Researcher: The target is a bacterial bifunctional deaminase-reductase C-terminal domain-containing protein from Bacteroidales.

Target sequence: MGFMLFSDKGMARIRIVMAITLDGFLPKQEEKFMQWLMEEPRKGFPYWKEKASFQINELYGIIDLSDMIRRFSADCICQTIIHDKNSADYADGLFQYNLVDEMVLYTLPISYGKGFSLMDSIGKHHWQLRSFKLYPNGISRLVYEKRRM

Starting binder: NKKKKAKELAAAFKEMIKSQKKRLRKLKRQLANGGKPEDEDDEDAPDLSPALLRVKIADVIEELGYLYERLEFNQAVAAQ

This is the structural model for those sequences.
Amino acid sequence: MGFMLFSDKGMARIRIVMAITLDGFLPKQEEKFMQWLMEEPRKGFPYWKEKASFQINELYGIIDLSDMIRRFSADCICQTIIHDKNSADYADGLFQYNLVDEMVLYTLPISYGKGFSLMDSIGKHHWQLRSFKLYPNGISRLVYEKRRM
Amino acid sequence: NKKKKAKELAAAFKEMIKSQKKRLRKLKRQLANGGKPEDEDDEDAPDLSPALLRVKIADVIEELGYLYERLEFNQAVAAQ
Repeated sequence: MGFMLFSDKGMARIRIVMAITLDGFLPKQEEKFMQWLMEEPRKGFPYWKEKASFQINELYGIIDLSDMIRRFSADCICQTIIHDKNSADYADGLFQYNLVDEMVLYTLPISYGKGFSLMDSIGKHHWQLRSFKLYPNGISRLVYEKRRM
Repeated sequence: NKKKKAKELAAAFKEMIKSQKKRLRKLKRQLANGGKPEDEDDEDAPDLSPALLRVKIADVIEELGYLYERLEFNQAVAAQ
């Protein structure tokens, strides 16, 4: 008796959820838009926390994380949400090692002109837009998946 | 420093085990429901064949085994 389906022994996918200003900077925690994202259960960060399989952070070194995700199927989502400089620094490591499979990007309708840049971390990759939503408060949400060559 | 990191990792693996147990229960209920999602409120949940569900269940069981090993390892390090 053979297996009708192959076991999905691929790797867990890594998702980053972040908010940015129109010009690509980390929004301050005090922004009313950031408060909305942190608290809104169906449209903001709480929605993604509920959907993810695992939350990951700096406790998981990049090498250890790379080994760990091989033990999980592609159905599993390991996620980090960028909300401060520490989580942004962790996510930068994930981008540098080309580990990020999915980005959820909330674009806030504000610009800072300067600040802590999130765009420098992403690198040169091709992305496929999978979902777009526009909210009445002017926030847009884009879901990108990394294109496999 | 090593003991503190191990204690934090053990807590994280406990949360991962909790999450995977929840996923395992959901998959088992879907299999018992002939492959149709039991949660009809989740319009995005696909119908899955019983054969595919059995594969996914086996994968989660293997993943839980790994998570328990990592939990036990870190609990031992934290206790040294």

All structures and outcomes here come from computation rather than laboratory measurement.

Do the binder mutations K5Q and L67F bring about stronger binding than the starting design's?

Modeller: No, predicted binding weakens sharply, so the start remains the baseline. Binder Lys5, on helix 1, grazes target Leu59, while binder Leu67, on helix 2, rests against target Phe72. The variant cannot be placed reliably, so contacts cannot explain the loss.

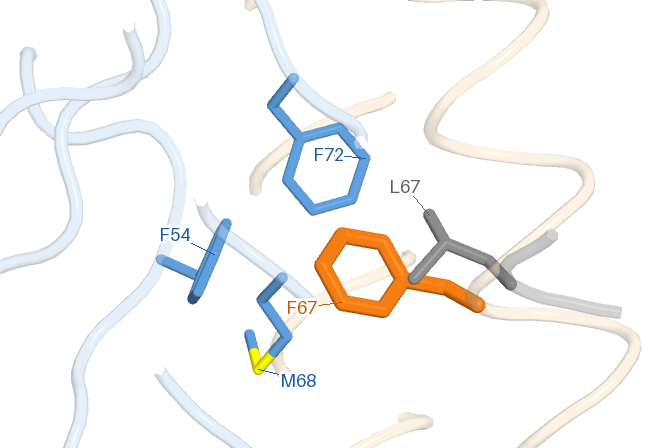
L67F near target Phe54, Met68 and Phe72, with the old side chain gray, the new one orange and target residues blue. Each close-up shows one of several predicted models, with close polar atoms joined by dashes; only those that persist from model to model count as bonds in the text.

Researcher: Do E8R and M16F disrupt association with the target?

Modeller: No, association is predicted to improve, and both enter the baseline. On helix 1, Arg8 keeps the glutamate's contact with target Leu59 and adds a salt bridge to Glu58. Binder Met16 lies against target Phe54, Tyr60 and Met68; in a shifted pose, Phe16 meets Ser53, Phe54, Phe72 and Cys76. Charge pairing and aromatic packing may both help, although binder Glu62 loses its salt bridge to target Lys9.

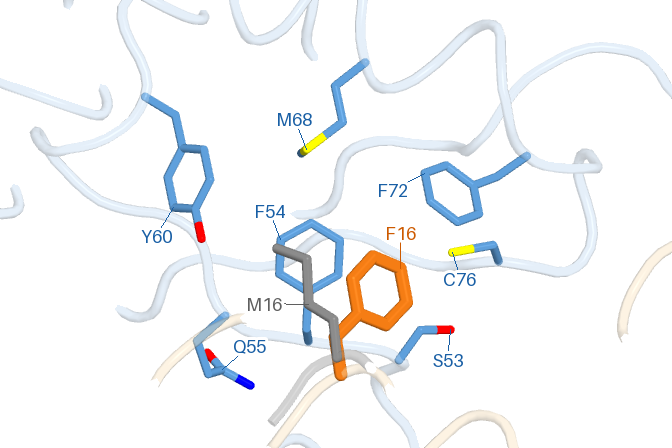
M16F with target Ser53, Phe54, Gln55, Tyr60, Met68, Phe72 and Cys76.

Researcher: Is the variant with L9V and E62S a weaker or stronger partner?

Modeller: Weaker, the prediction suggests, so the baseline stands. Leu9 on helix 1 nestles against target Leu59 and Tyr60, whereas the shorter valine only brushes Leu59. On helix 2, Ser62 loses the glutamate's faint contact with target Lys9. The pose also shifts. Reduced hydrophobic packing is a plausible cause, though neither mutation is tested alone.

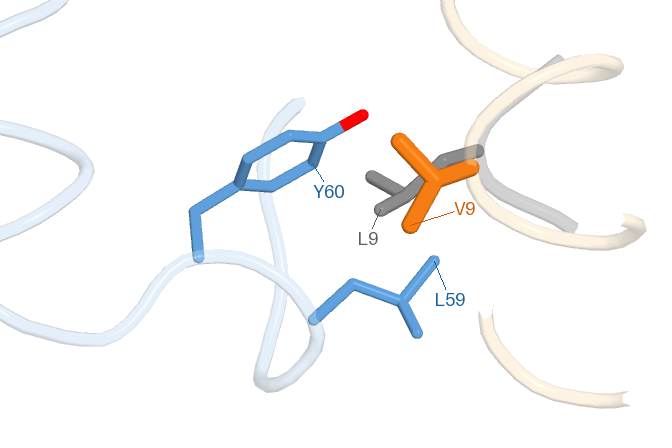
L9V with target Leu59 and Tyr60.

Researcher: Characterise the effect of N1S and A12S on binding.

Modeller: Favourable: modelled binding improves, and both are carried forward. Binder position 1, in a loop, makes no lasting contact either way. On helix 1, Ala12 scarcely reaches target Tyr60, but serine sits against it and forms a hydrogen bond. Binder Phe13 also settles onto that tyrosine. A small hydroxyl-bearing side chain seems to suit this spot.

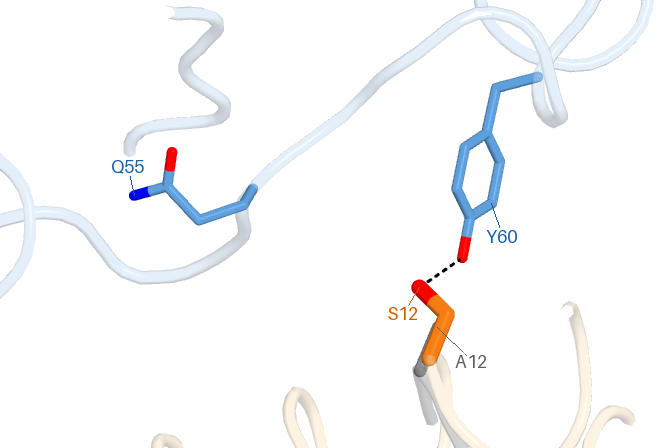
A12S with target Gln55 and Tyr60.

Researcher: What about K5R, P50I and D59Y? Worth it?

Modeller: Probably, yes. A gain in binding is predicted, making this the baseline. On helix 2, Asp59 only skims target Ser73; Tyr59 lies against Lys9 and Ser73 and hydrogen-bonds to the target backbone at Leu5 and Phe6, presumably thanks to its longer reach. Binder Arg5 turns a glancing contact with target Leu59 into a backbone hydrogen bond, and binder Glu62 regains its salt bridge. Position 50 on helix 2 stays out of steady contact. The credit cannot be divided.

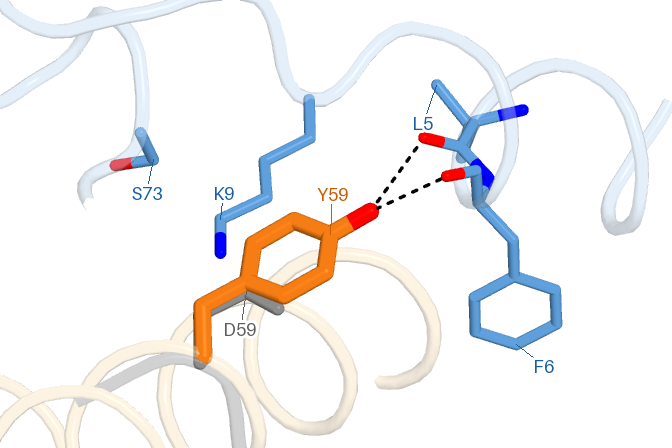
D59Y with target Leu5, Phe6, Lys9 and Ser73.

Researcher: Suppose D42E and E63Q were present. Would this become a poorer binder?

Modeller: Yes, a far poorer one is predicted, and neither is kept. The binder's loop residue Asp42 forms a salt bridge with target Lys51, which the longer glutamate hardly contacts. On helix 2, Gln63 still leans on target Phe72 but lacks Glu63's hydrogen bond to the Ser73 backbone. Binder Tyr59 and Glu62 also let go of target Lys9. Even conservative mutations can apparently upset polar geometry.

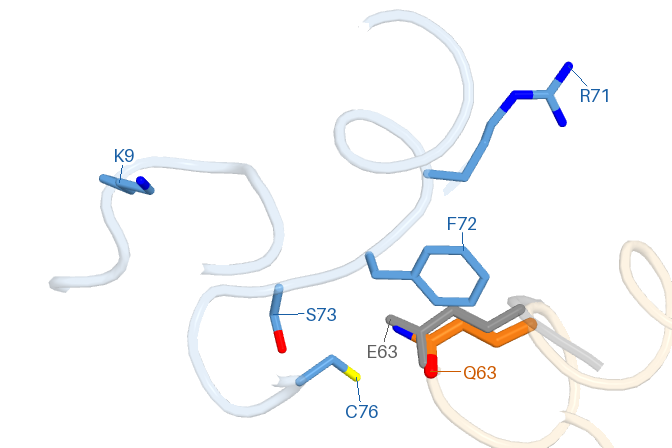
E63Q with target Lys9, Arg71, Phe72, Ser73 and Cys76.

Researcher: Do L52W and E63F give stronger binding than the baseline's?

Modeller: No, computed binding weakens greatly, and both are dropped. Leu52 on helix 2 has no stable target contact to begin with. Phenylalanine cannot reproduce binder Glu63's side-chain hydrogen bonding, which may matter, but the variant has no dependable pose to confirm that.

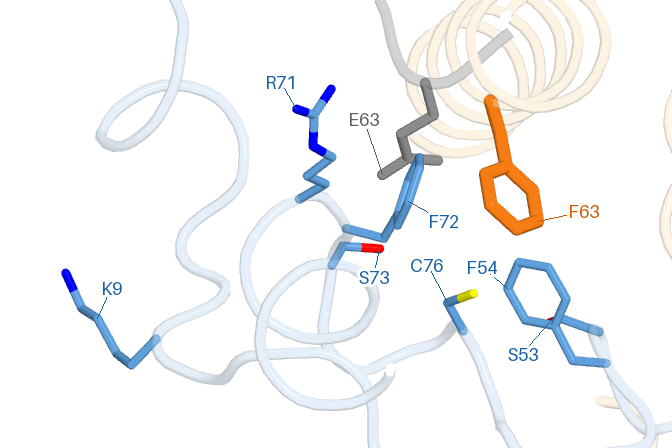
E63F with target Lys9, Ser53, Phe54, Arg71, Phe72, Ser73 and Cys76.

Researcher: Do S12M and Y66Q disrupt association?

Modeller: Yes, severe disruption is predicted, so the baseline holds. Binder Met12 still touches target Tyr60, but without serine's hydrogen bond. Tyr66 on helix 2 covers target Met68, Arg71 and Phe72, whereas glutamine merely grazes Lys9 and Arg71. The pose shifts, costing binder Arg5 its hydrogen bond and Arg8 its salt bridge. Losing either the small hydroxyl or the broad ring could be responsible.

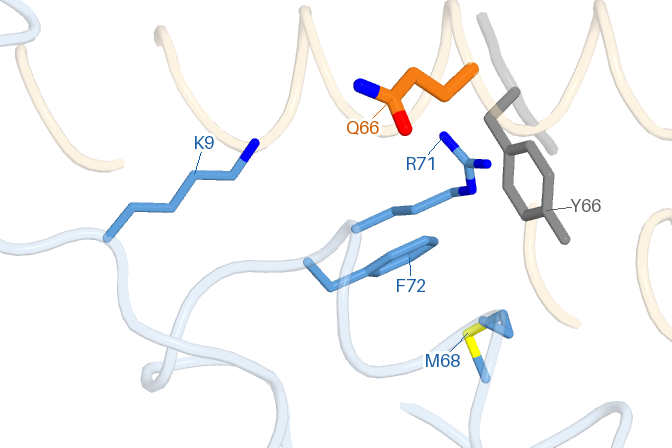
Y66Q with target Lys9, Met68, Arg71 and Phe72.

Researcher: Is the variant with R8E and R23Q a weaker or stronger partner?

Modeller: Apparently neither: predicted binding is about the same, and the baseline is retained. Binder Glu8 keeps contact with target Leu59 but loses the bridge to Glu58. On helix 1, Gln23 gives up arginine's packing and salt bridge with target Asp75. These charge pairs seem to add little, perhaps because water competes for them.

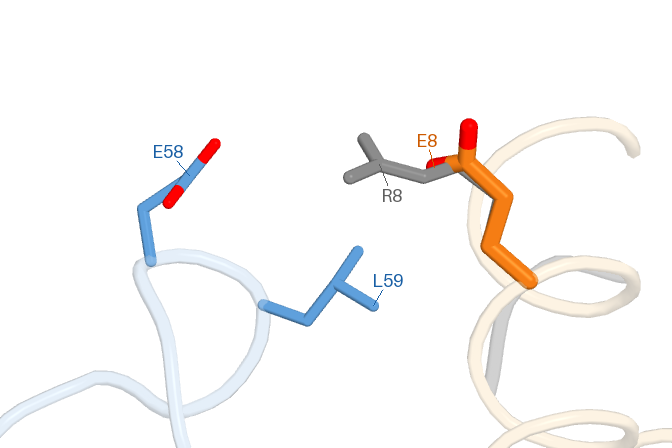
R8E with target Glu58 and Leu59.

Researcher: Characterise the effect of R23F and L67F.

Modeller: Very unfavourable: modelled binding suffers, and neither is adopted. Binder Phe23 touches target Asp75 without a salt bridge. Binder Phe67 reaches target Met68 as well as Phe72, but neighbouring Tyr66 comes off Phe72, and binder Asp42 loses its bridge. L67F appears in both this step and the first, suggesting that the larger ring crowds the patch, though it is never isolated.

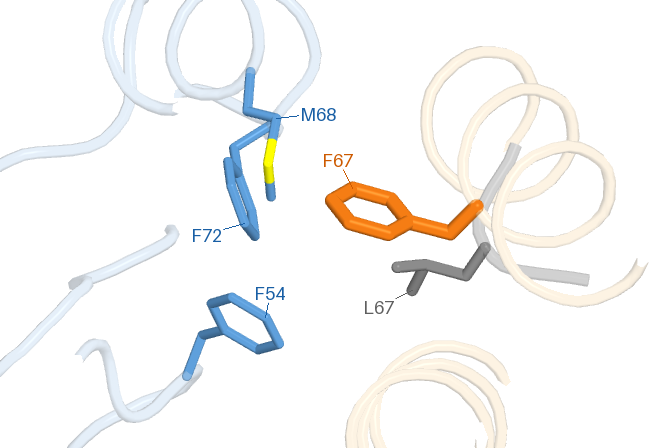
L67F with target Phe54, Met68 and Phe72.

Researcher: Would R8I and F13Y be worth it?

Modeller: Probably not; binding is predicted to fall steeply, leaving the baseline in place. Binder Ile8 holds on to target Leu59 but loses the Glu58 bridge. Phe13 on helix 1 fits against target Tyr60 and Met68, which tyrosine only brushes. Since the bridge seemed dispensable earlier, I suspect the added hydroxyl is poorly accommodated in this hydrophobic contact.

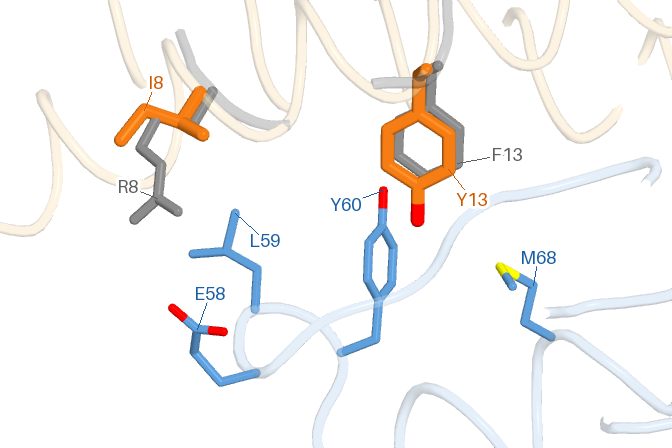
R8I and F13Y with target Glu58, Leu59, Tyr60 and Met68.

Researcher: Suppose S12G, F16M and E62K were present. Would the binder be poorer?

Modeller: Yes, much poorer by prediction, so none is kept. Binder Gly12 loses the hydrogen bond to target Tyr60, and glycine tends to destabilise helices. In the current baseline, binder Phe16 meets target Phe54, Gln55 and Tyr60; methionine trades Gln55 for Met68. Binder Lys62 replaces the salt-bridge partner of target Lys9 with a like charge. New polar links from the binder's loop to target Tyr47 and Lys133 evidently do not compensate.

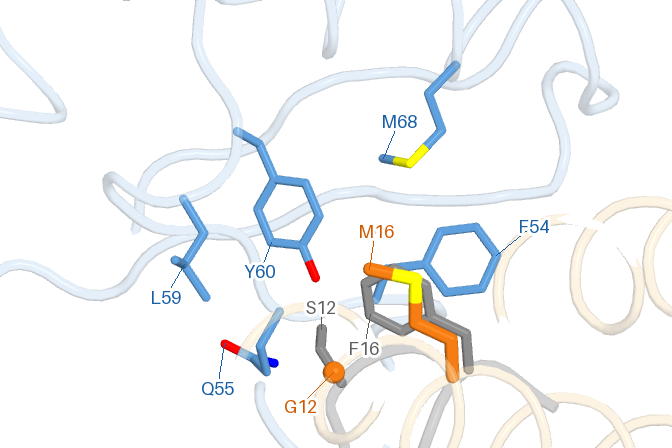
F16M and S12G with target Phe54, Gln55, Leu59, Tyr60 and Met68.

Researcher: Do S12A, F16M and Y59D bring about stronger binding?

Modeller: No, expected binding is far weaker, and the baseline stays. Each restores a starting residue. Binder Ala12 loses the hydrogen bond to target Tyr60, Met16 again swaps target Gln55 for Met68, and Asp59 gives up tyrosine's bonds to the target backbone, only skimming Ser73. This step supports the replaced residues as a group, without ranking them.

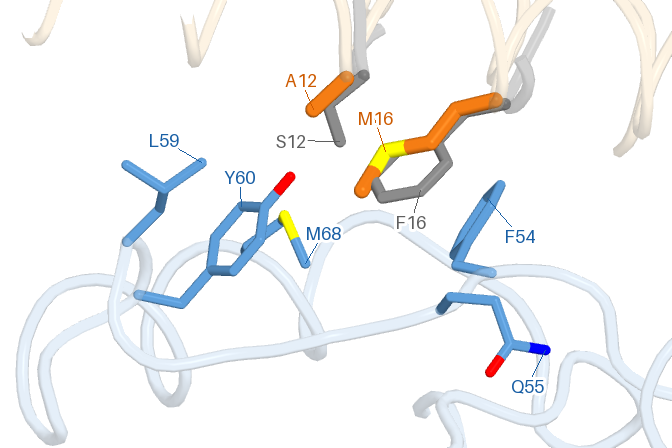
F16M and S12A with target Phe54, Gln55, Leu59, Tyr60 and Met68.

Researcher: Do F16L, R23K and Y59H disrupt association?

Modeller: Yes, modelled association is badly disrupted, and all are discarded. Binder Leu16 retains only target Phe54, and binder Lys23 hardly reaches target Asp75. Binder His59 stays against target Lys9 but loses Ser73 and the backbone hydrogen bonds. Each replacement is smaller, so similar chemistry with less reach may be insufficient.

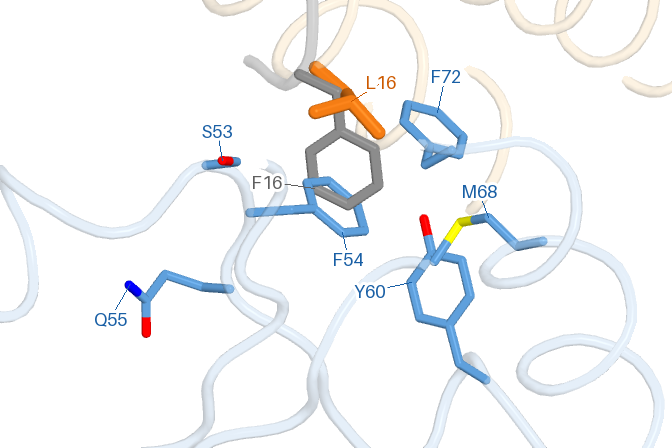
F16L with target Ser53, Phe54, Gln55, Tyr60, Met68 and Phe72.

Researcher: Is the variant with L9A and Y66Q a weaker or stronger partner?

Modeller: Far weaker, it appears from the prediction, so nothing changes. In the baseline, binder Leu9 contacts target Leu59 and Tyr60, and binder Tyr66 covers target Met68, Arg71 and Phe72. The variant's placement is too uncertain to describe, but lost packing would fit the earlier steps containing L9V and Y66Q.

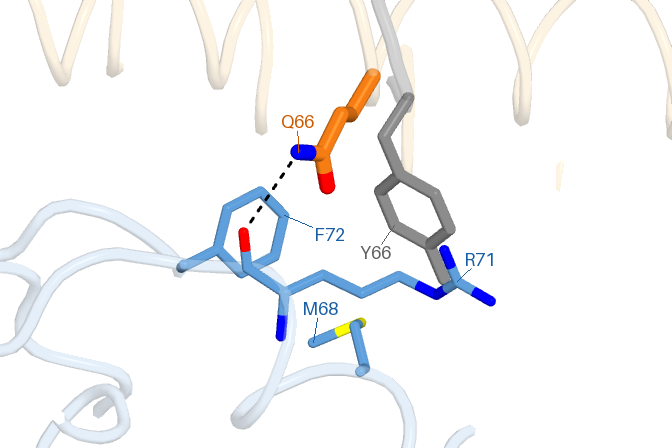
Y66Q with target Met68, Arg71 and Phe72.

Researcher: Characterise the effect of F13M, F16H and E62R.

Modeller: Unfavourable: predicted binding suffers heavily, and the baseline remains. The mutations remove the binder's phenyl rings beside target Tyr60 and put a positive charge where binder Glu62 pairs with target Lys9. Any of these could hurt, but no trustworthy pose emerges to tell them apart.

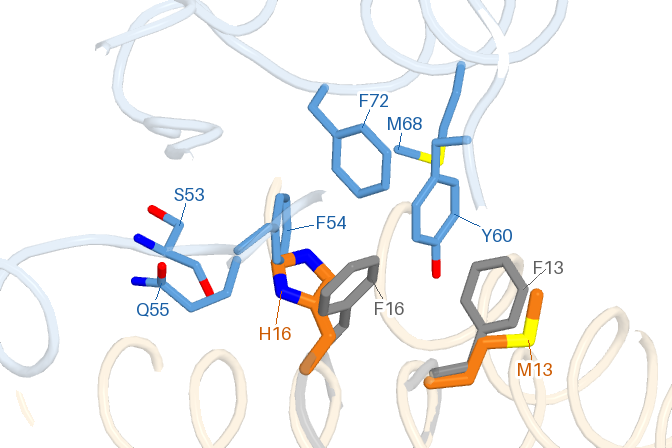
F16H and F13M, laid onto the earlier design's pose, with target Ser53, Phe54, Gln55, Tyr60, Met68 and Phe72.

Researcher: Which design is best overall?

Modeller: The one from the fifth step, predicted to bind far better than the start. It carries N1S, K5R, E8R, A12S, M16F, P50I and D59Y.

Final binder: SKKKRAKRLAASFKEFIKSQKKRLRKLKRQLANGGKPEDEDDEDAPDLSIALLRVKIAYVIEELGYLYERLEFNQAVAAQ

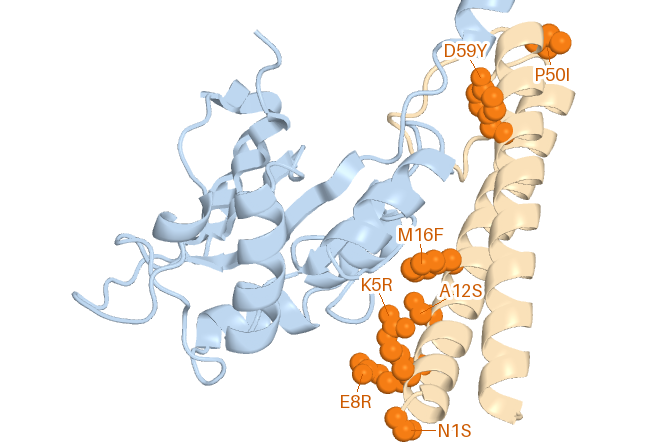
The whole final complex, with the target pale blue, the binder pale orange and side chains that differ from the start as orange spheres.

Researcher: What does this target want from a binder?

Modeller: Because mutations come in groups, individual preferences are inferences. On helix 1, the predictions favour hydrophobic Leu9, Phe13 and Phe16 against the target patch of Phe54, Leu59, Tyr60 and Met68, with the binder's small Ser12 hydrogen-bonding to target Tyr60 and binder Arg5 reaching the target backbone.

On helix 2, they favour a long, hydroxyl-bearing aromatic at 59, glutamates at 62 and 63 for target Lys9 and Ser73, and Tyr66 and Leu67 around target Phe72. In the binder's loop, Asp42 suits target Lys51. The salt bridges from binder positions 8 and 23 look dispensable.

The predictions disfavour variants that shrink binder positions 9, 16, 59 or 66, replace Ser12 or Glu63, reverse the charge at 62, add a hydroxyl to Phe13 or put a bulky ring at 67.